User: The target is a sporulation protein from Bacillota, possibly a single domain of it: MARKLSPAERASEIFELPLESFAGVPKLTVTGRSYAVVEHHKGLSLYTKERIEVEGSRVRLCISGTDLSLAAMDREVLILRGEILSAEFE

The starting binder is an antibody Fv: VH: QVQLVQSGAEVKKPGASVKVSCKASGYTFSRRLLHWVRQAPGQGLEWIGYIDPKDGKAYYNQKFKNRVTMTRDTSTSTAYMELSRLRSEDTAVYYCARQLIIIGDVLIQKLIWGQGTTLTVSS VL: DIQMTQSPSSLSASVGDRVTITCKASQSLDDSYSNNINWYQQKPGKAPKLLIYAVDILESGVPSRFSGSGSGTDFTLTISPVQAEDFATYYCQQFHYSYLTFGAGTKLELK

Folding the sequences together gives this model.
């Protein structure tokens, strides 16, 4: 029977990083210009078609573009679609 | 606890300007939009716009675009709305309201309201 | 531009009645990732008080006699049974992204 890993343990195993290095830190994965995945979010501070601002524990992720929207979400992950022009950590 | 405390009542003549303040506490001021909403006597709620306190950029409802200016002072955690060229129909209670966006199984959007500032515009 | 048409503008009820207030959006709000409906109670001289958010979720501390429902363009607030403290004005409020739209209000009066 395969060992079950928590989400943090799975991420650490895949990237060969210490578990605490992923805790509470937002992770952005961008595919092309039209698709992004944000993990470890703490909600949003701004949500418009031109700009989405994602809260983290100590840093804010700001995504700018056109026709931006949430395509899927839960307490751990956001999936964004639209034309992504820039991303900035503040 | 989150609080929005607004400046006191104002009485103005037509043609004047008014500047209403909204002091925020209990949260990180720069992290949440602040909206302004007004309510004329016996009437419904009317959205004026919002300011993003992080960069000071504002979005105005088209109805108010040429007469309203929203600003903020991050050092005092205070937002301001200035309405110019006042008319009698600008008599209303003016509210500030802070937007909170929470992501869970659903999108949650909430406002927390200030106590309101009464503006009376009369000759 | 999304408009919210709220009805009725006023209604009379007795304590113990079941009351339904409706809001109709000018276009579908089926995309819950960009649209939200909240309901507020307002008493004279007071700021609006949140009752229901995300269409049907009861705000903490709000009595369970308040409920929300709806989809598409049609949304309702139900009060059952009406209590003496419920005589007030009620507003629906729509978020479209971070943009706001309010219904015109429904005054609930004691019969």
């Amino acid at each position: 029977m395969a060992r079950k890993l928590s989400p943090a343990e799975r991420a650490s195993e895949i990237f060969e990083l210490p578990l605490e290095s992923f805790a509470g830190v937002p992770k952005l994965t961008v595919t092309g210009r039209s698709y992004a995945v944000v993990e470890h979010h703490k909600g949003l501070s701004l949500y418009t078609k031109e700009r989405i601002e994602v809260e983290g524990s100590r840093v804010r992720l700001c995504i700018s573009g056109t026709d931006l929207s949430l395509a899927a979400m839960d307490r751990e992950v956001l999936i964004l679609r639209g034309e992504i022009l820039s991303a900035e950590f503040e | 606890q989150v609080q929005l405390v607004q400046s006191g009542a104002e009485v103005k003549k037509p043609g004047a300007s008014v500047k209403v303040s909204c002091k925020a506490s209990g949260y990180t001021f720069s992290r949440r939009l602040l909206h302004w909403v007004r309510q004329a006597p016996g009437q419904g709620l009317e959205w004026i716009g919002y300011i993003d306190p992080k960069d000071g950029k504002a979005y105005y409802n088209q109805k108010f675009k040429n007469r309203v200016t929203m600003t903020r002072d991050t050092s005092t955690s205070t937002a301001y709305m200035e309405l110019s060229r006042l008319r009698s129909e600008d008599t209303a209670v003016y509210y500030c309201a802070r937007q909170l966006i929470i992501i869970g199984d659903v999108l949650i959007q909430k406002l927390i309201w200030g106590q309101g500032t009464t503006l009376t515009v009369s000759s | 531009d999304i408009q919210m048409t709220q009805s009725p503008s006023s209604l009379s009820a007795s304590v113990g009645d079941r009351v339904t207030i409706t809001c109709k959006a000018s276009q579908s709000l089926d995309d819950s990732y960009s649209n939200n409906i909240n309901w507020y109670q307002q008493k004279p001289g007071k700021a609006p008080k949140l009752l229901i958010y995300a269409v049907d979720i009861l705000e903490s501390g709000v009595p369970s006699r308040f409920s929300g429902s709806g989809s598409g363009t049609d949304f309702t607030l139900t009060i059952s049974p009406v209590q003496a403290e419920d005589f007030a004005t009620y507003y629906c409020q729509q978020f479209h992204y971070s943009y706001l739209t309010f219904g015109a209000g429904t005054k609930l009066e004691l019969k």

Where does it sit?

Advisor: It lies across the target's strands, covering hydrophobic Leu44, Leu46 and Met73, the stretch from Tyr47 to Lys49, and a charged patch including Glu53, Arg60 and Glu90. Every structure and binding outcome here is computed, not measured. Binder positions are marked heavy or light, and numbering runs sequentially along each chain.

User: Does predicted binding rise after swapping heavy Lys54 to Arg?

Advisor: This CDR-H2 lysine forms salt bridges with target Glu53 and Glu90, close to Arg51. Binding is predicted to rise. Arginine keeps both bridges and packs against target Glu53, Arg60 and Glu90, which may outweigh having like charges nearby. This variant becomes the reference, the design that a new swap is made on and compared with.

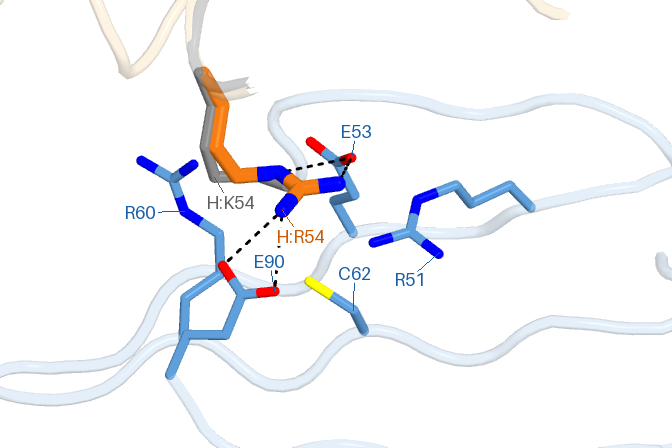
Heavy Lys54 to Arg, with the old side chain (gray) overlaid on the new (orange) near target Glu53, Arg60 and Glu90 (blue). Throughout, dashed lines are the polar contacts of just the one model drawn; the text follows the consensus of the predictions, so the two can differ.

User: After heavy Asp52 to Tyr and heavy Gly104 to Glu, is it predicted to bind more or less avidly?

Advisor: The CDR-H2 aspartate sits near target Glu53, another negative charge, while the CDR-H3 glycine grazes target Met73 to Arg75. Far more avidly, the predictions suggest. Tyrosine packs against target Leu46 and Glu53 and hydrogen-bonds to Ser45 and Glu53; the new glutamate pairs with target Arg75. Trading repulsion for packing plausibly helps, though neither swap is isolated. Both join the reference.

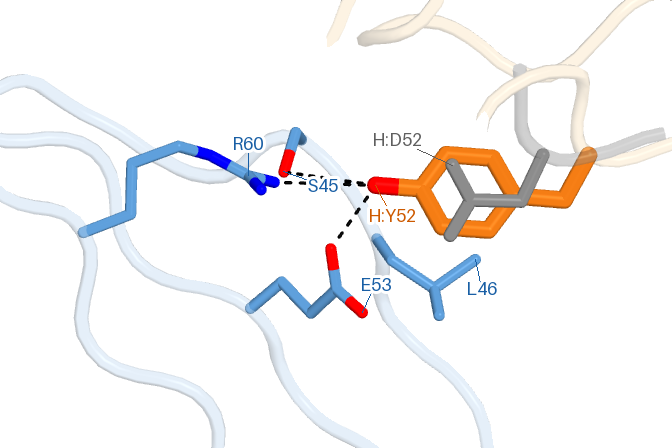
Heavy Asp52 to Tyr, with target Ser45, Leu46 and Glu53.

User: Characterise the effect of heavy Leu33 to Tyr with light Tyr33 to His.

Advisor: The CDR-H1 leucine rests on target Leu46, and the CDR-L1 tyrosine covers target Ala71, Ala72 and Met73. Strongly unfavourable: predicted binding suffers badly. Histidine retains only Ala71 of those three. The new tyrosine hydrogen-bonds to target Glu53, while heavy Tyr52 loses its hold on that residue and on target Leu46. Crowding, lost coverage or both may be responsible.

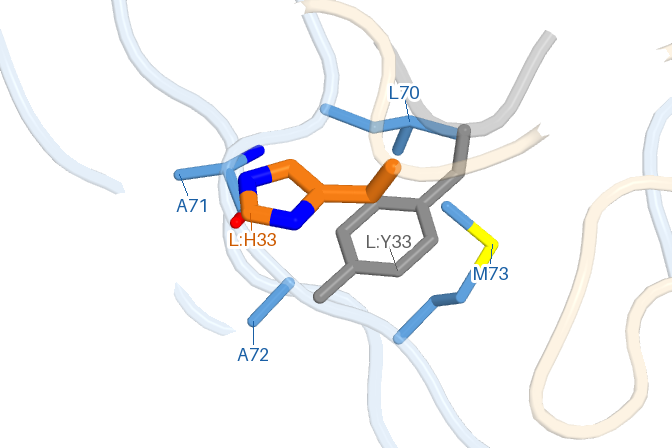
Light Tyr33 to His, with the old binder overlaid, near target Ala71, Ala72 and Met73.

User: Is the variant with light Tyr97 to Ile a better predicted binder than the reference?

Advisor: This CDR-L3 tyrosine contacts target Tyr47 to Lys49, Leu68 and Ser69. The variant is the better predicted binder and becomes the reference. Isoleucine keeps only the Tyr47 to Lys49 stretch, so its own contacts don't explain the gain. A smaller side chain may let neighbours settle: heavy Tyr50 now meets target Thr48, and light Tyr33 regains a backbone hydrogen bond to target Tyr47.

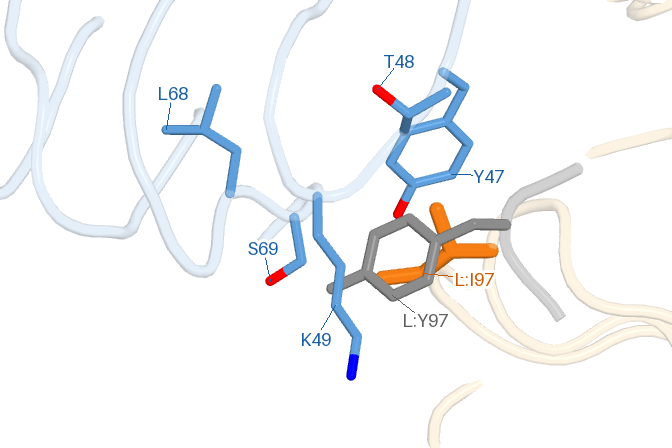
Light Tyr97 to Ile, with target Tyr47, Thr48, Lys49 and Leu68.

User: Determine whether computed binding rises after heavy Leu33 to Val.

Advisor: The leucine leans on target Leu46. Predicted binding falls. Valine is also hydrophobic but hardly reaches that residue, suggesting that length matters here.

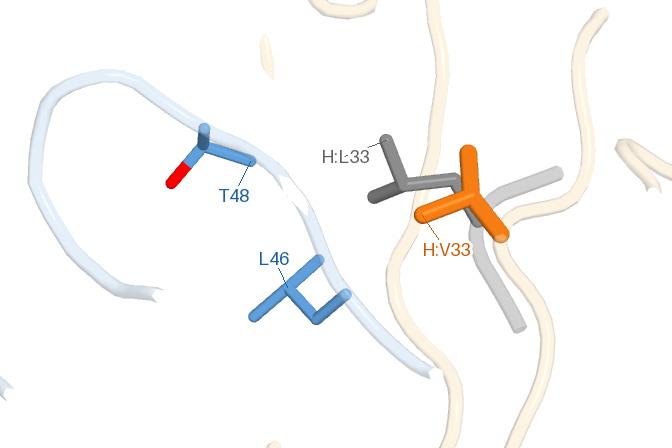
Heavy Leu33 to Val, with target Leu46 and Thr48.

User: With heavy Tyr52 to Asp and heavy Glu104 to Met, is predicted binding more or less avid?

Advisor: The tyrosine engages target Leu46 and Glu53, whereas the glutamate now only skims target Met73 to Arg75. Much less avid, as modelled. Methionine is just as peripheral, and aspartate puts negative charge back beside target Glu53. That makes the lost tyrosine the likelier cause, without proving it.

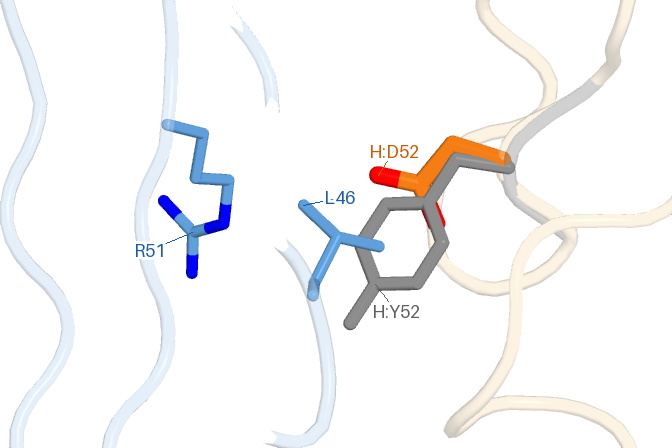
Heavy Tyr52 to Asp, with the old binder overlaid, near target Leu46 and Arg51.

User: What is the effect of heavy Arg31 to Gly with heavy Tyr52 to Asp?

Advisor: The CDR-H1 arginine lies against target Arg60 and pairs with Glu90; the tyrosine holds target Leu46 and Glu53. Unfavourable: computed binding suffers. Glycine merely brushes target Ser45, and aspartate touches target Leu46 but faces Glu53's like charge. Either swap could contribute.

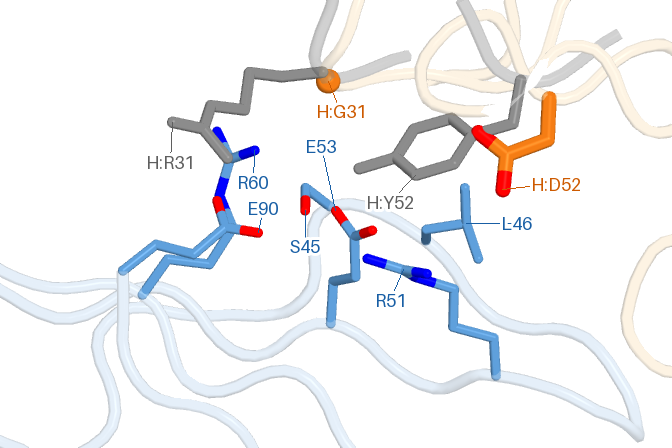
Heavy Arg31 to Gly and Tyr52 to Asp, with target Leu46, Glu53, Arg60 and Glu90.

User: Are light Ile37 to Val and light Ile97 to Tyr expected to make a better binder?

Advisor: Light Ile37, in CDR-L1, has no lasting target contact, while light Ile97 lies along target Tyr47 to Lys49. The variant is predicted to be a poorer binder. Valine also stays off the target; tyrosine adds target Ser69, but heavy Tyr50 and light Tyr99 lose their contacts. This agrees with the earlier preference for light Ile97, though valine may contribute.

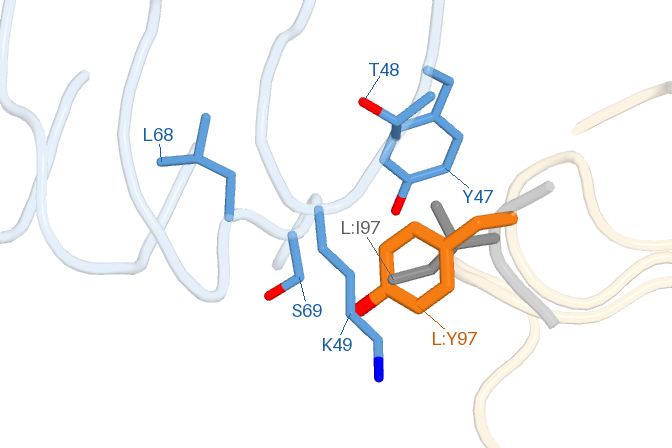
Light Ile97 to Tyr, with target Tyr47, Thr48, Lys49 and Ser69.

User: Does modelled binding rise after light Tyr99 to Glu?

Advisor: This CDR-L3 tyrosine packs against target Lys49. Predicted binding stays flat. Glutamate forms a salt bridge with the same lysine, apparently an even exchange. The reference keeps tyrosine.

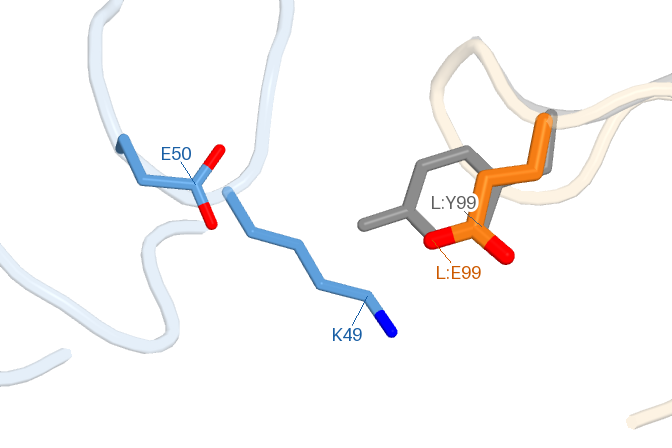
Light Tyr99 to Glu, with target Lys49 and Glu50.

User: After heavy Arg54 to Gly and light Ile97 to Arg, is it expected to bind more or less avidly?

Advisor: Heavy Arg54 bridges target Glu53 and Glu90, and the isoleucine covers target Tyr47 to Lys49. Less avidly, by prediction. Glycine makes no stable contact. The new arginine reaches target Asp67 and the Leu68 backbone, but heavy Tyr50 and light Tyr33 give up contacts. The additions seem not to repay the losses, and the swaps cannot be separated.

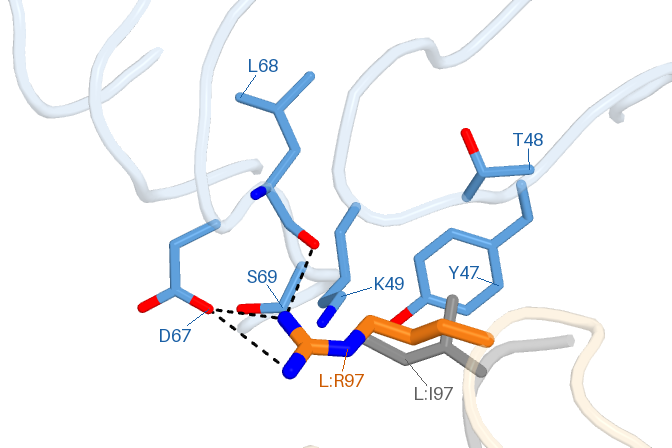
Light Ile97 to Arg, with target Tyr47, Lys49, Asp67 and Leu68.

User: Characterise the effect of light Ser34 to Leu.

Advisor: This CDR-L1 serine makes only glancing contact with target Tyr47, Ser69, Leu70 and Arg81. Neutral: modelled binding is essentially unaltered. Leucine settles on target Leu70 as light Tyr33 loses that contact and its bond to target Tyr47, so gain and loss may cancel. Serine stays.

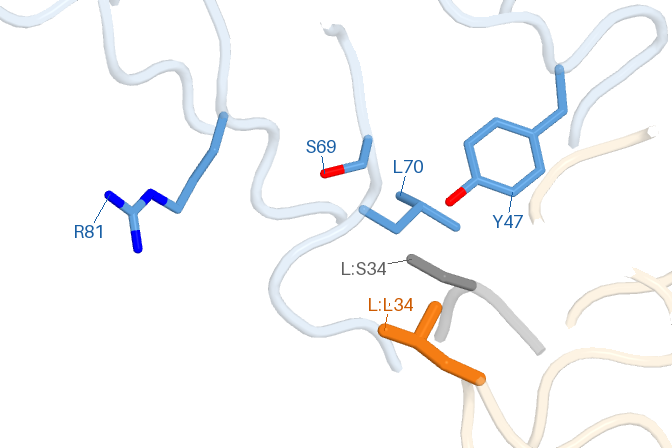
Light Ser34 to Leu, with target Tyr47, Leu70 and Arg81.

User: Is the variant with light Tyr33 to Phe predicted to be better than the reference?

Advisor: The tyrosine spans target Leu70 to Met73, and its backbone bonds to target Tyr47. The two designs are predicted to be on par. Phenylalanine loses that bond but preserves the packing, suggesting that the ring matters more than the hydroxyl. The reference is unchanged.

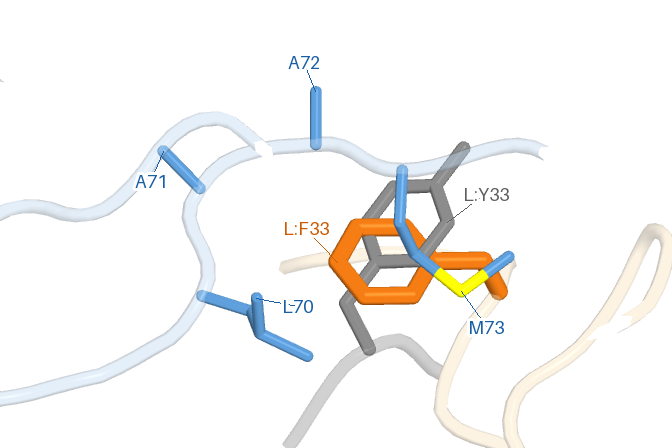
Light Tyr33 to Phe, with the old binder overlaid, near target Leu70 to Met73.

User: Determine whether computed binding rises after heavy Ile101 to Arg and light Ser98 to Thr.

Advisor: The CDR-H3 isoleucine sits on target Leu44 and Leu46; the CDR-L3 serine hydrogen-bonds to the backbone of target Tyr47. Predicted binding falls sharply. No reliable pose emerges, so the new contacts are unknown. Burying a charge against leucines could be costly, as could threonine's extra methyl near the target backbone.

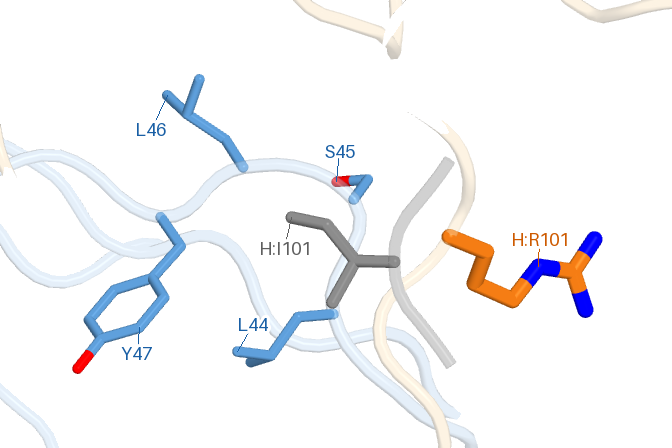
Heavy Ile101 to Arg, laid onto the reference pose, near target Leu44 and Leu46.

User: Is modelled binding more or less avid after light Tyr99 to His?

Advisor: The tyrosine rests against target Lys49. Less avid, the prediction indicates. Histidine has no persistent contact, and light Tyr33 loses its bond to target Tyr47. Histidine apparently supplies neither tyrosine's packing nor glutamate's charge pairing.

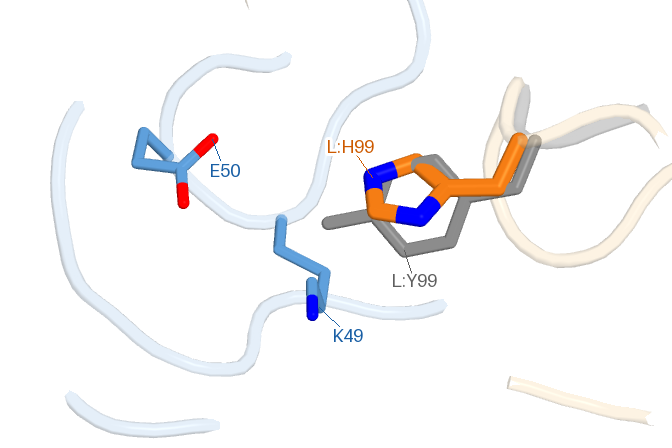
Light Tyr99 to His, with target Lys49 and Glu50.

User: How does heavy Arg32 to Gly affect computed binding?

Advisor: This CDR-H1 arginine packs against target Ser45. Unfavourably: predicted binding suffers. Glycine bonds to that serine backbone to backbone, but contacts with target Arg60, Thr48 and Tyr47 are lost elsewhere. A more flexible loop may be the reason.

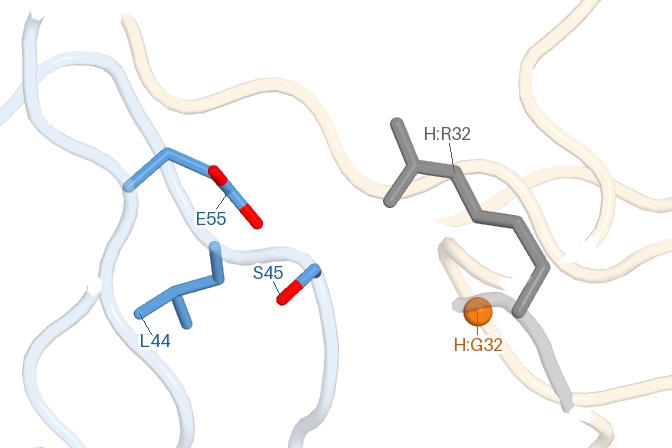
Heavy Arg32 to Gly, with target Leu44, Ser45 and Glu55.

User: Is heavy Arg54 to Leu expected to give a better binder?

Advisor: The arginine pairs with target Glu53 and Glu90, near Arg51. The designs are on par in the predictions, although leucine scarcely touches target Glu53. The bridges therefore seem dispensable, their loss perhaps offset by reduced repulsion and a new bridge from heavy Arg32 to target Glu55. The reference keeps arginine.

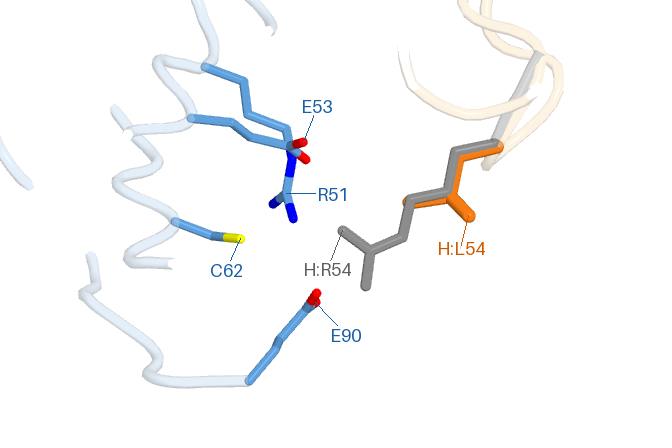
Heavy Arg54 to Leu, with target Arg51, Glu53 and Glu90.

User: Does predicted binding rise after light Ser98 to Arg?

Advisor: The serine bonds to the backbone of target Tyr47. Computed binding falls steeply. Arginine pairs with target Glu50 but presses against the positive Lys49, while heavy Tyr50, light Tyr33 and light Tyr99 all lose contacts. It is probably too bulky for so close an approach.

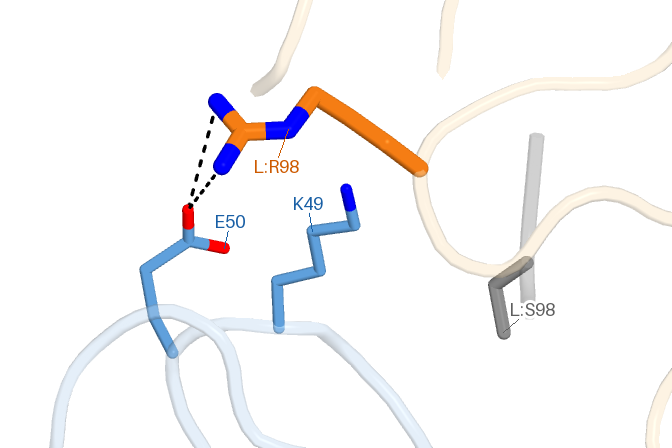
Light Ser98 to Arg, with the old binder overlaid, near target Lys49 and Glu50.

User: After heavy Tyr50 to His and heavy Tyr52 to Leu, is it predicted to bind more or less avidly?

Advisor: In CDR-H2, the first tyrosine touches target Thr48, and the second target Leu46 and Glu53. Less avidly, as modelled. Histidine makes no steady contact, and leucine keeps target Leu46 but cannot hydrogen-bond to Glu53 through its side chain. Either loss might explain the drop.

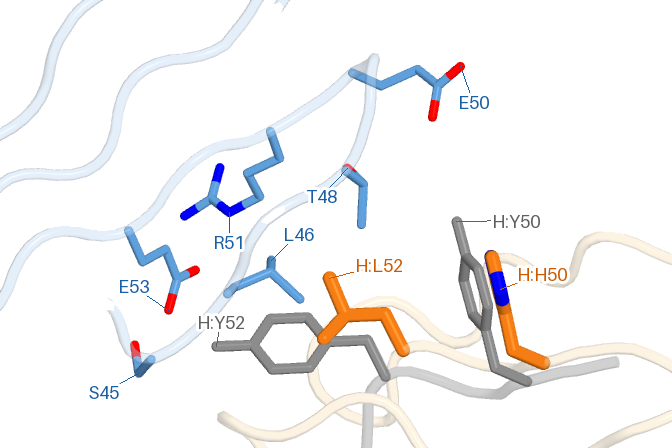
Heavy Tyr50 to His and Tyr52 to Leu, with target Leu46, Thr48 and Glu53.

User: Which design is best overall?

Advisor: The reference carrying heavy Tyr52, Arg54 and Glu104 with light Ile97, which is predicted to bind far better than the start and has a confidently modelled interface: VH: QVQLVQSGAEVKKPGASVKVSCKASGYTFSRRLLHWVRQAPGQGLEWIGYIYPRDGKAYYNQKFKNRVTMTRDTSTSTAYMELSRLRSEDTAVYYCARQLIIIEDVLIQKLIWGQGTTLTVSS VL: DIQMTQSPSSLSASVGDRVTITCKASQSLDDSYSNNINWYQQKPGKAPKLLIYAVDILESGVPSRFSGSGSGTDFTLTISPVQAEDFATYYCQQFHISYLTFGAGTKLELK

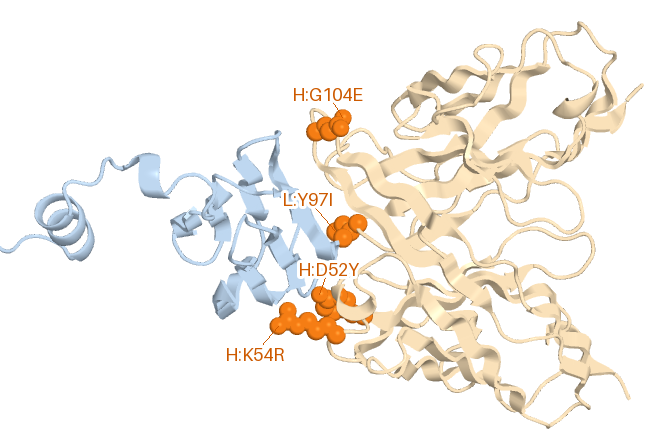
The whole final complex, with the target pale blue, the binder pale orange and side chains that differ from the start as orange spheres.

User: What does this target want from a binder?

Advisor: The predictions favour hydrophobic cover over target Leu44, Leu46 and Met73, supplied by heavy Leu33, Ile101 and Ile103 and by tyrosine or phenylalanine at light 33. Heavy 52 appears to suit tyrosine, which both packs and hydrogen-bonds to target Glu53, though that evidence comes from paired swaps.

Along target Tyr47 to Lys49, they favour isoleucine at light 97, a small serine at light 98, and tyrosine or glutamate at light 99. Heavy 54 accepts arginine or leucine.

They disfavour shortening heavy Leu33, glycine at heavy 32, arginine at light 98 and histidine at light 99. Less directly, they also argue against an acid at heavy 52 or a charge at heavy 101. An added salt bridge is not expected to help if it unsettles the packing around it.